Researcher: A tryptophan on a helix, flanked by a proline and with an arginine one turn along, marks this site on a Clostridium ABC transporter substrate-binding protein. The binder is a nanobody, numbered sequentially rather than by an antibody scheme.

Target: MFNRIITRFVSRKGIVIKNLKDLSGKKIAVPQFGNTQDLTLRKILSDNGLKDKTKGGTVEVRQAANADILALLQKGDIDAALVPEPWGSRLIKEKSANIILDYKDVFR

Starting nanobody: EVKLVESGGGLVQPGGSLRLSCAASGSFSRMNPMGWYRQTPGKQRDLVADIYSSGKIYYGDSVKGRFTISRDNTKNTVYLQMNSLKPEDTAVYYCYGDNKNNEVYWGQGTQVTVSS

Modeller: That tryptophan is the target's W87, between P86 and R90. Every structure and change in binding here is computed, not measured.

Researcher: In the opening round, could D50Q/Y52D/N102L/V104I weaken the interaction?

Modeller: Yes, the prediction is far weaker, with no reliable pose. In CDR2, D50 forms a salt bridge with target R90 and Y52 rests on target A67. In CDR3, N102 hydrogen-bonds to the backbone of target P31, and V104 lies against target P84 and P86. Glutamine lacks the charge and leucine the polar tip, which may both matter.

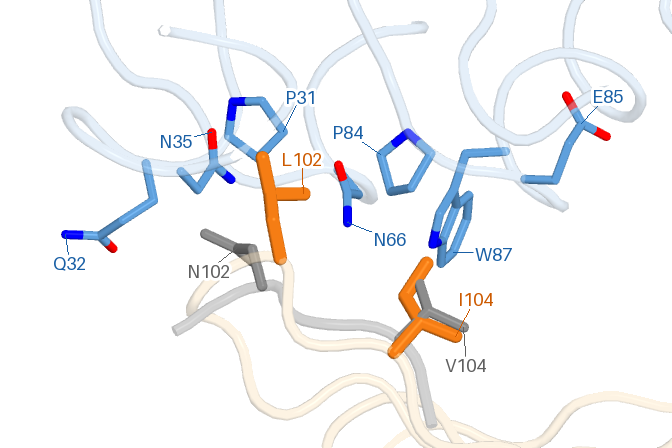
N102L and V104I overlaid on the earlier pose near target P31, N66 and P84, with old side chains gray, new ones orange and target residues blue. In every panel, a dashed line is a polar contact in that particular model; a bond that most other predictions lack is treated as absent in the text.

Researcher: Does P33D/Y52L make it a weaker binder?

Modeller: Yes, much weaker by prediction, and its placement becomes uncertain. P33 in CDR1 sits against target W87, where a charged aspartate is probably a poor substitute for a nonpolar ring.

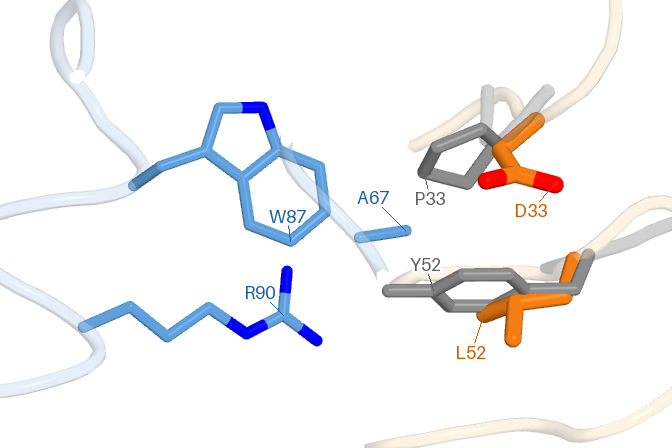
P33D and Y52L overlaid on the earlier pose near target A67, W87 and R90.

Researcher: If P33N/D50T/Y52W/N102S were made, would binding suffer?

Modeller: Yes, predicted binding suffers badly, and no clear pose emerges. Threonine cannot form the salt bridge with target R90, and serine may fall short of target P31, but the effects cannot be separated.

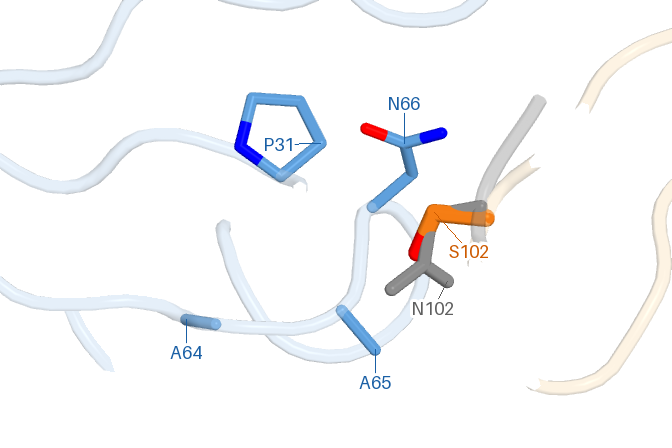
N102S overlaid on the earlier pose near target P31, A65 and N66.

Researcher: Could Y52I/D98G/N101M/N102D weaken the interaction?

Modeller: Yes, it likely weakens it greatly, leaving the arrangement unresolved. In CDR3, D98 hydrogen-bonds to target N66 and W87, while N101 only grazes target Q32. Glycine has no side chain for those bonds, a plausible part of the loss.

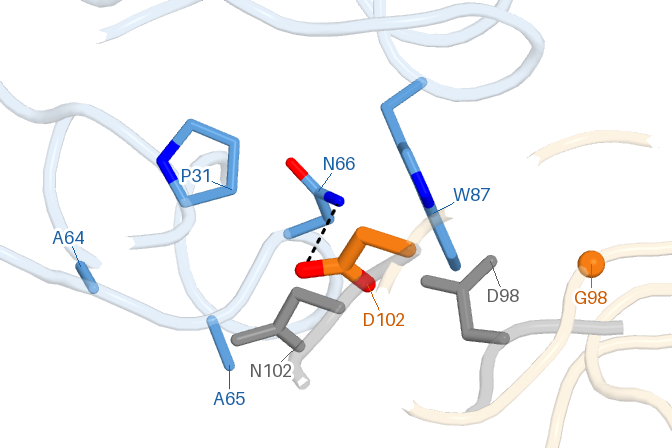
N102D and D98G near target P31, N66 and W87.

Researcher: Does D50Y/Y52W/Y58F/V104I make it weaker?

Modeller: Yes, far weaker in the model, with no dependable pose. Y58 in CDR2 only brushes target R90, so losing that arginine's acidic partner at binder position 50 seems the likelier problem.

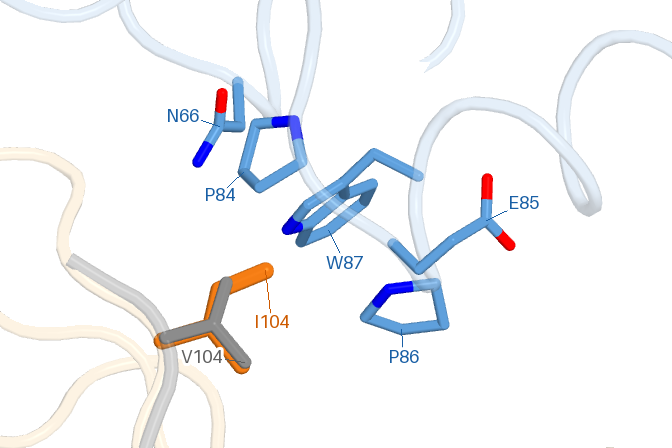
V104I overlaid on the earlier pose near target P84, P86 and W87.

Researcher: With Y96M/D98E, would binding suffer?

Modeller: Yes, binding is predicted to suffer, and the pose is doubtful. Y96 in CDR3 covers target P86 and hydrogen-bonds to target R90. Methionine lacks its ring and hydroxyl, and glutamate may overshoot the partners D98 reaches.

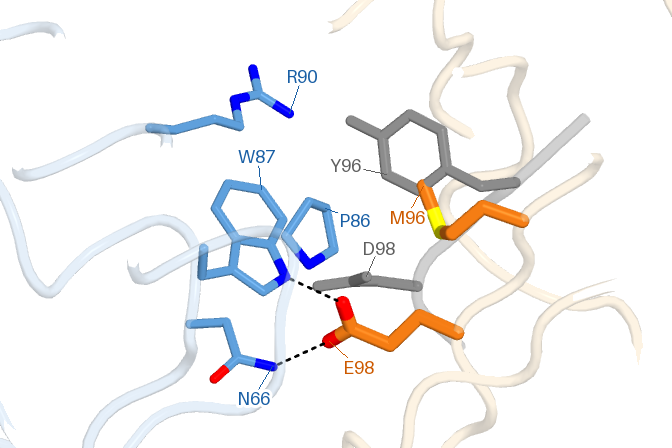
D98E and Y96M near target N66, P86, W87 and R90.

Researcher: Could Y58S/Y96W/D98T/V104I weaken the interaction?

Modeller: Yes, a large loss is expected, without a settled pose. Threonine may not reach both target N66 and W87 as D98 does, though the blame could lie elsewhere in the set.

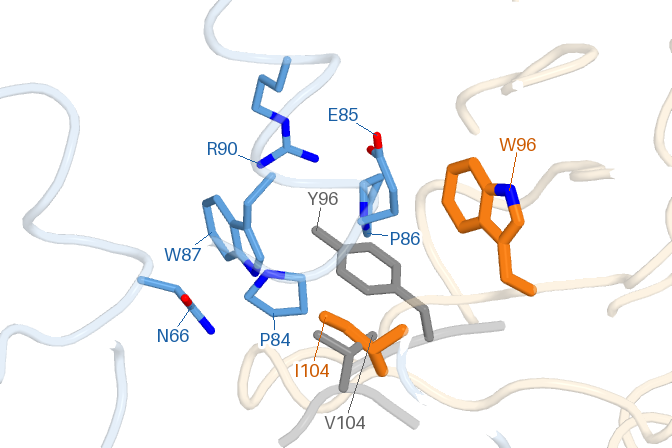
V104I and Y96W near target P84, P86, W87 and R90.

Researcher: Does Y96D/D98I make it weaker?

Modeller: Yes, much weaker as modelled, and it cannot be placed reliably. The pair removes the ring over target P86 and the polar group serving target N66 and W87, probably mismatching both spots.

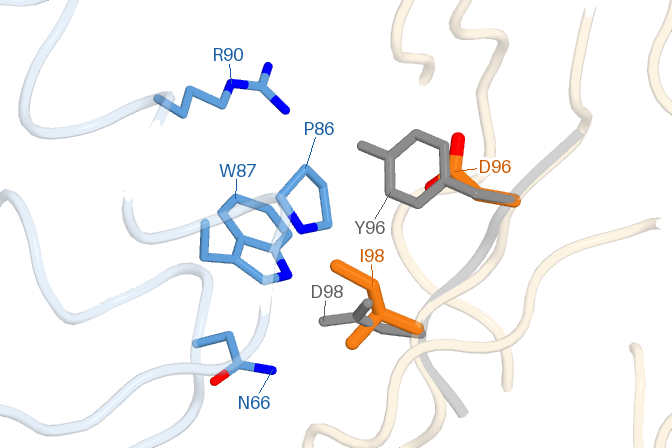
D98I and Y96D overlaid on the earlier pose near target N66, P86 and W87.

Researcher: If D50E/D98R were made, would binding suffer?

Modeller: Yes, predicted binding drops steeply, with no trustworthy pose. Glutamate preserves the charge facing target R90, so I suspect the long, positive arginine, which replaces a compact acid beside target W87.

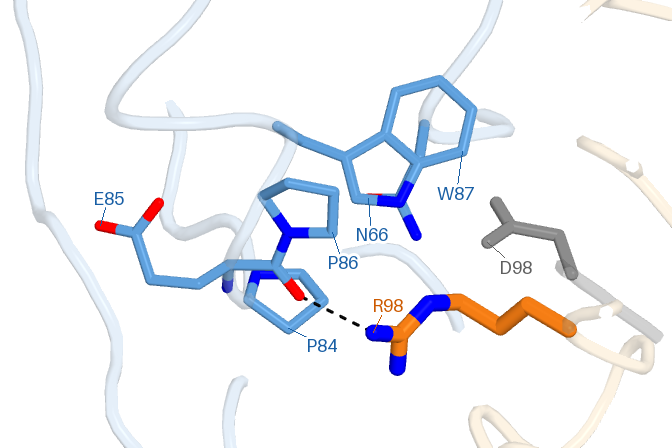
D98R near target N66, P86 and W87.

Researcher: Could P33D/Y52V weaken the interaction?

Modeller: Yes, it likely weakens it severely, and the pose is again unclear. As with P33D/Y52L, either the charge beside target W87 or the missing ring at target A67 could be responsible.

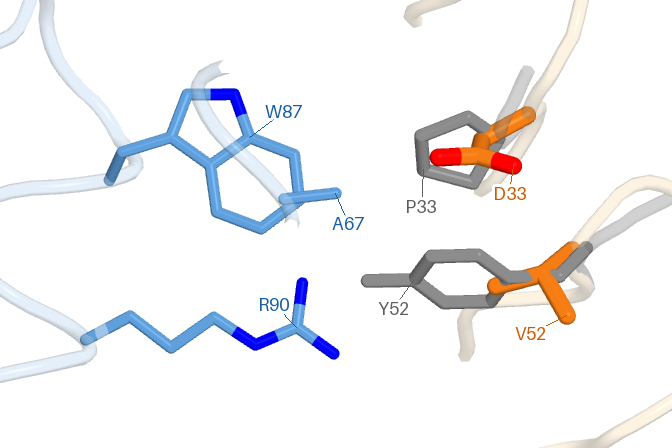
P33D and Y52V overlaid on the earlier pose near target A67, W87 and R90.

Researcher: Does Y96W/D98N make it weaker?

Modeller: No, it is predicted to be stronger, and replaces the starting sequence as the working design. W96 gives up the hydrogen bond to target R90, but its broader ring touches both target P86 and W87. N98 keeps aspartate's contacts with target N66 and W87, suggesting that shape and hydrogen bonding matter there more than charge. Binder N102 also gains packing on target N66 and a bond to its backbone. Neither substitution earns sole credit, though Y96W's earlier setback now looks due to its companions.

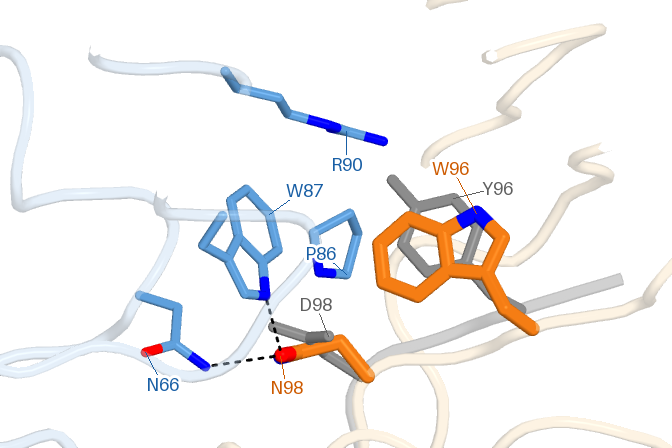
Y96W and D98N near target N66, P86, W87 and R90.

Researcher: If W96L/N98Y were made in that design, would binding suffer?

Modeller: Yes, heavily, according to the prediction, which loses track of the pose. Leucine offers target P86 and W87 less surface, and tyrosine is probably too large to reproduce N98's hydrogen bonds.

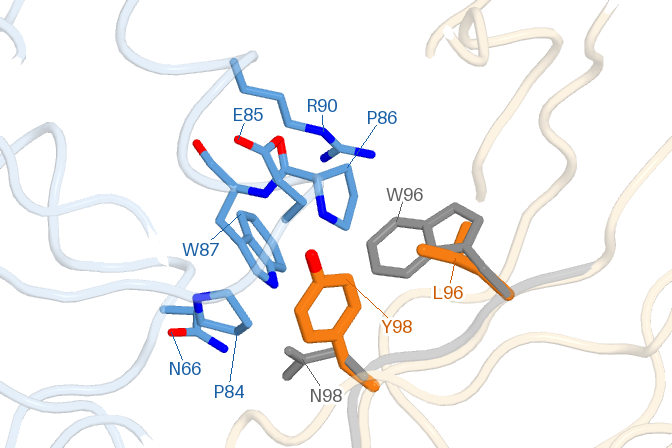
N98Y and W96L overlaid on the earlier pose near target N66, P86 and W87.

Researcher: Could P33L/Y52F/W96Y/N102G weaken the interaction?

Modeller: Yes, a major weakening is expected, with no firm placement. Y52 by now only skims target W87 and R90. Undoing W96 and removing the N102 side chain from target P31, A65 and N66 may cost more, as may disturbing P33.

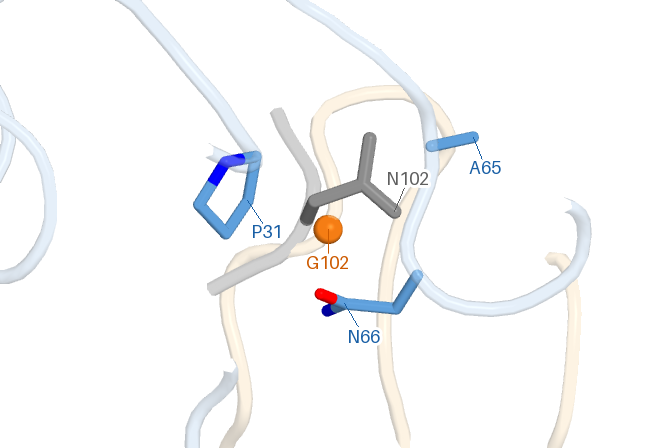
N102G overlaid on the earlier pose near target P31, A65 and N66.

Researcher: Does N102Q/E103Q make it weaker?

Modeller: No, stronger in the prediction, so both join the working design. Q102 still lies against target P31 and A65 and keeps the hydrogen bonds with target N66, though it no longer packs on that residue. Its CDR3 neighbour goes from no lasting contact to grazing target N35, and loses a negative charge. These small shifts do not clearly explain the gain.

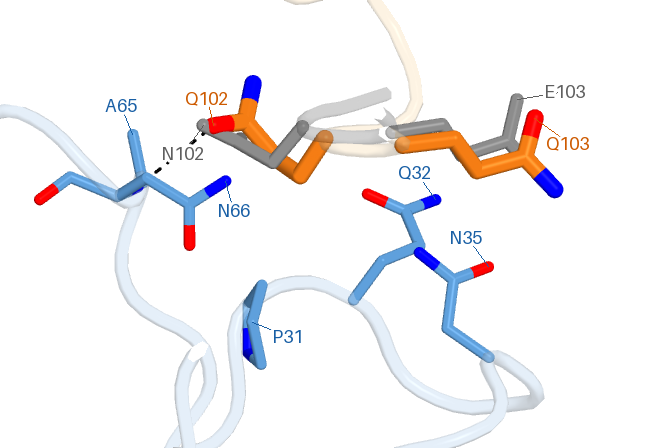
N102Q and E103Q near target P31, N35, A65 and N66.

Researcher: With F28G/R30S/D50E/Y58T, would binding suffer?

Modeller: No, predicted binding actually improves, and this becomes the working design. E50 retains the salt bridge with target R90, which supports suspecting D98R earlier. Binder positions 28 and 30 in CDR1, and 58, have no stable target contact before or after. Framework Y37 even loses a hydrogen bond it has been making to target R90, so the contacts leave the improvement unexplained.

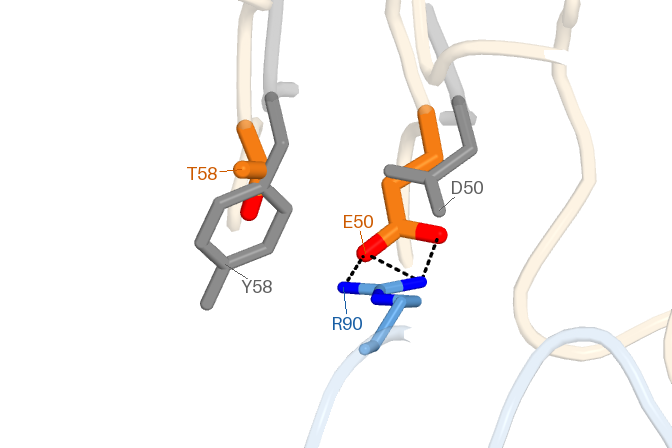
D50E and Y58T near target R90.

Researcher: Could N101L/Y105G weaken the interaction?

Modeller: Yes, it likely weakens it. N101 now packs against target Q32. Leucine loses that contact, keeping only the backbone hydrogen bond to target N35, so a polar side chain may suit this spot better. Binder position 105 stays off the target, but glycine might loosen CDR3.

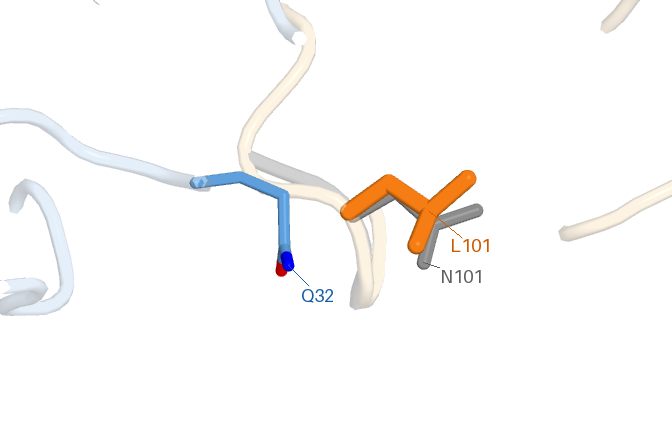
N101L near target Q32.

Researcher: Does N98T/Y105A make it weaker?

Modeller: Yes, weaker as computed. T98 keeps the hydrogen bond to target W87 but loses the packing there and the bond to target N66. Binder Q102 gains a bond to that asparagine, apparently too little compensation. Y105A changes no direct contact, though it could act indirectly.

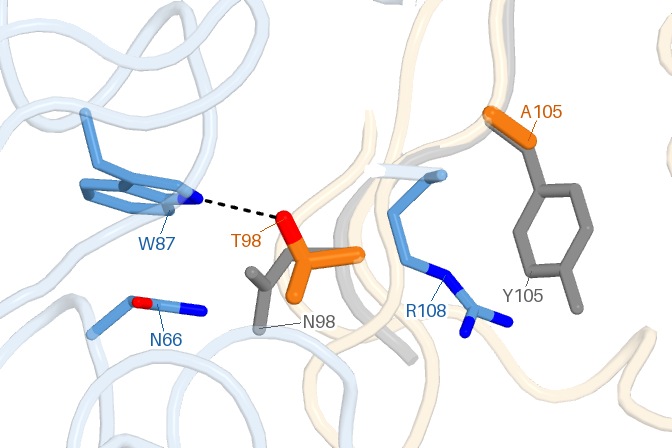
N98T and Y105A near target N66, W87 and R108.

Researcher: If Y52L/V104L were made, would binding suffer?

Modeller: Yes, predicted binding falls sharply and the pose becomes unreliable. Leucine may crowd the spot V104 fills against target P84 and P86. Y52 has only glancing contact with target A67, W87 and R90, but might support the binder's own loops.

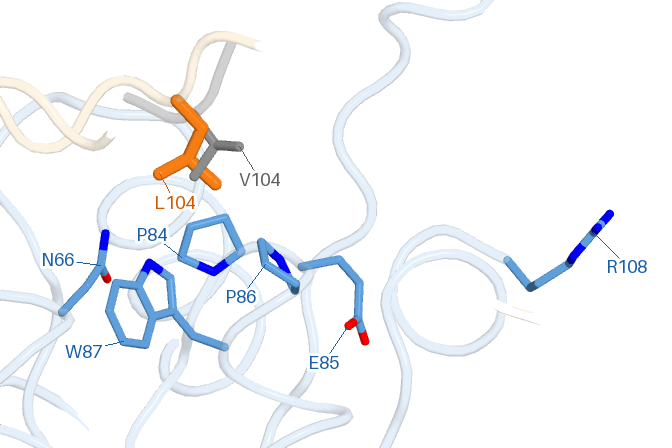
V104L near target P84, P86 and W87.

Researcher: Could Y52D/W96H/Q102T/V104K weaken the interaction?

Modeller: Yes, a large weakening is predicted, with no credible pose. Histidine shrinks the ring on target P86 and W87, threonine shortens the reach toward target P31, and lysine brings charge to the target's prolines. Any could contribute.

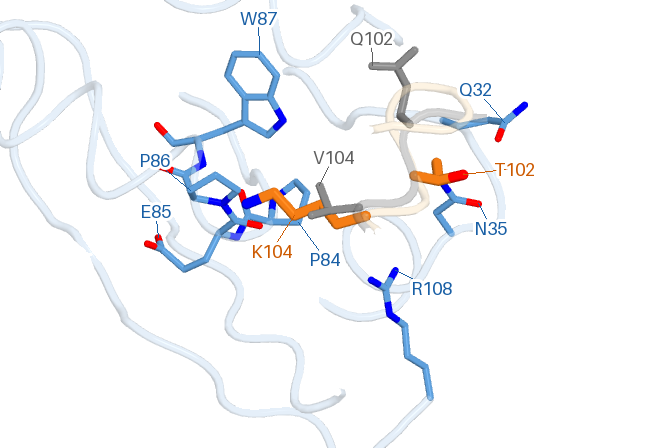
V104K and Q102T overlaid on the earlier pose near target Q32, P84 and P86.

Researcher: Which design comes out best?

Modeller: The one carrying F28G/R30S/D50E/Y58T/Y96W/D98N/N102Q/E103Q. It is predicted to bind far better than the start, with a confidently modelled interface.

Final nanobody: EVKLVESGGGLVQPGGSLRLSCAASGSGSSMNPMGWYRQTPGKQRDLVAEIYSSGKITYGDSVKGRFTISRDNTKNTVYLQMNSLKPEDTAVYYCWGNNKNQQVYWGQGTQVTVSS

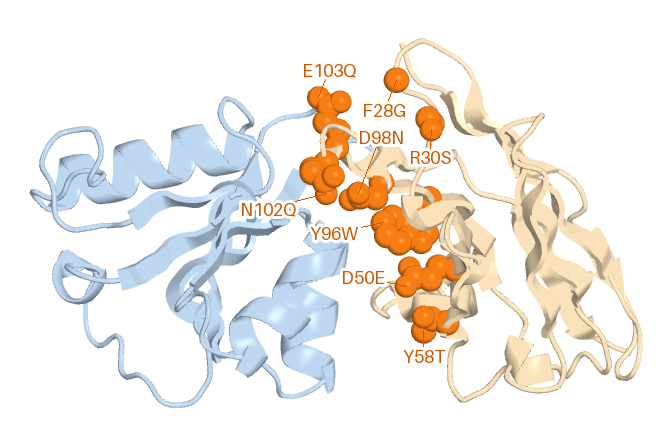
The whole final complex, with the target pale blue, the binder pale orange and side chains that differ from the start as orange spheres.

Researcher: What does this target want from a binder?

Modeller: The predictions favor covering target P84, P86 and W87 with rings and compact nonpolar groups: binder P33, W96 and V104, plus framework Y37 and W106. They favor asparagine at binder position 98, bridging target N66 and W87, and an acid at 50 for target R90. Amides suit the CDR3 tip, with N101 against target Q32 and Q102 beside target P31, A65 and N66.

They argue against removing that acid, putting bulky side chains, glycine or threonine at binder position 98, using nonaromatic residues at 96, or replacing P33, Y52 or V104. Since substitutions always come in groups here, these preferences for individual positions remain inferences.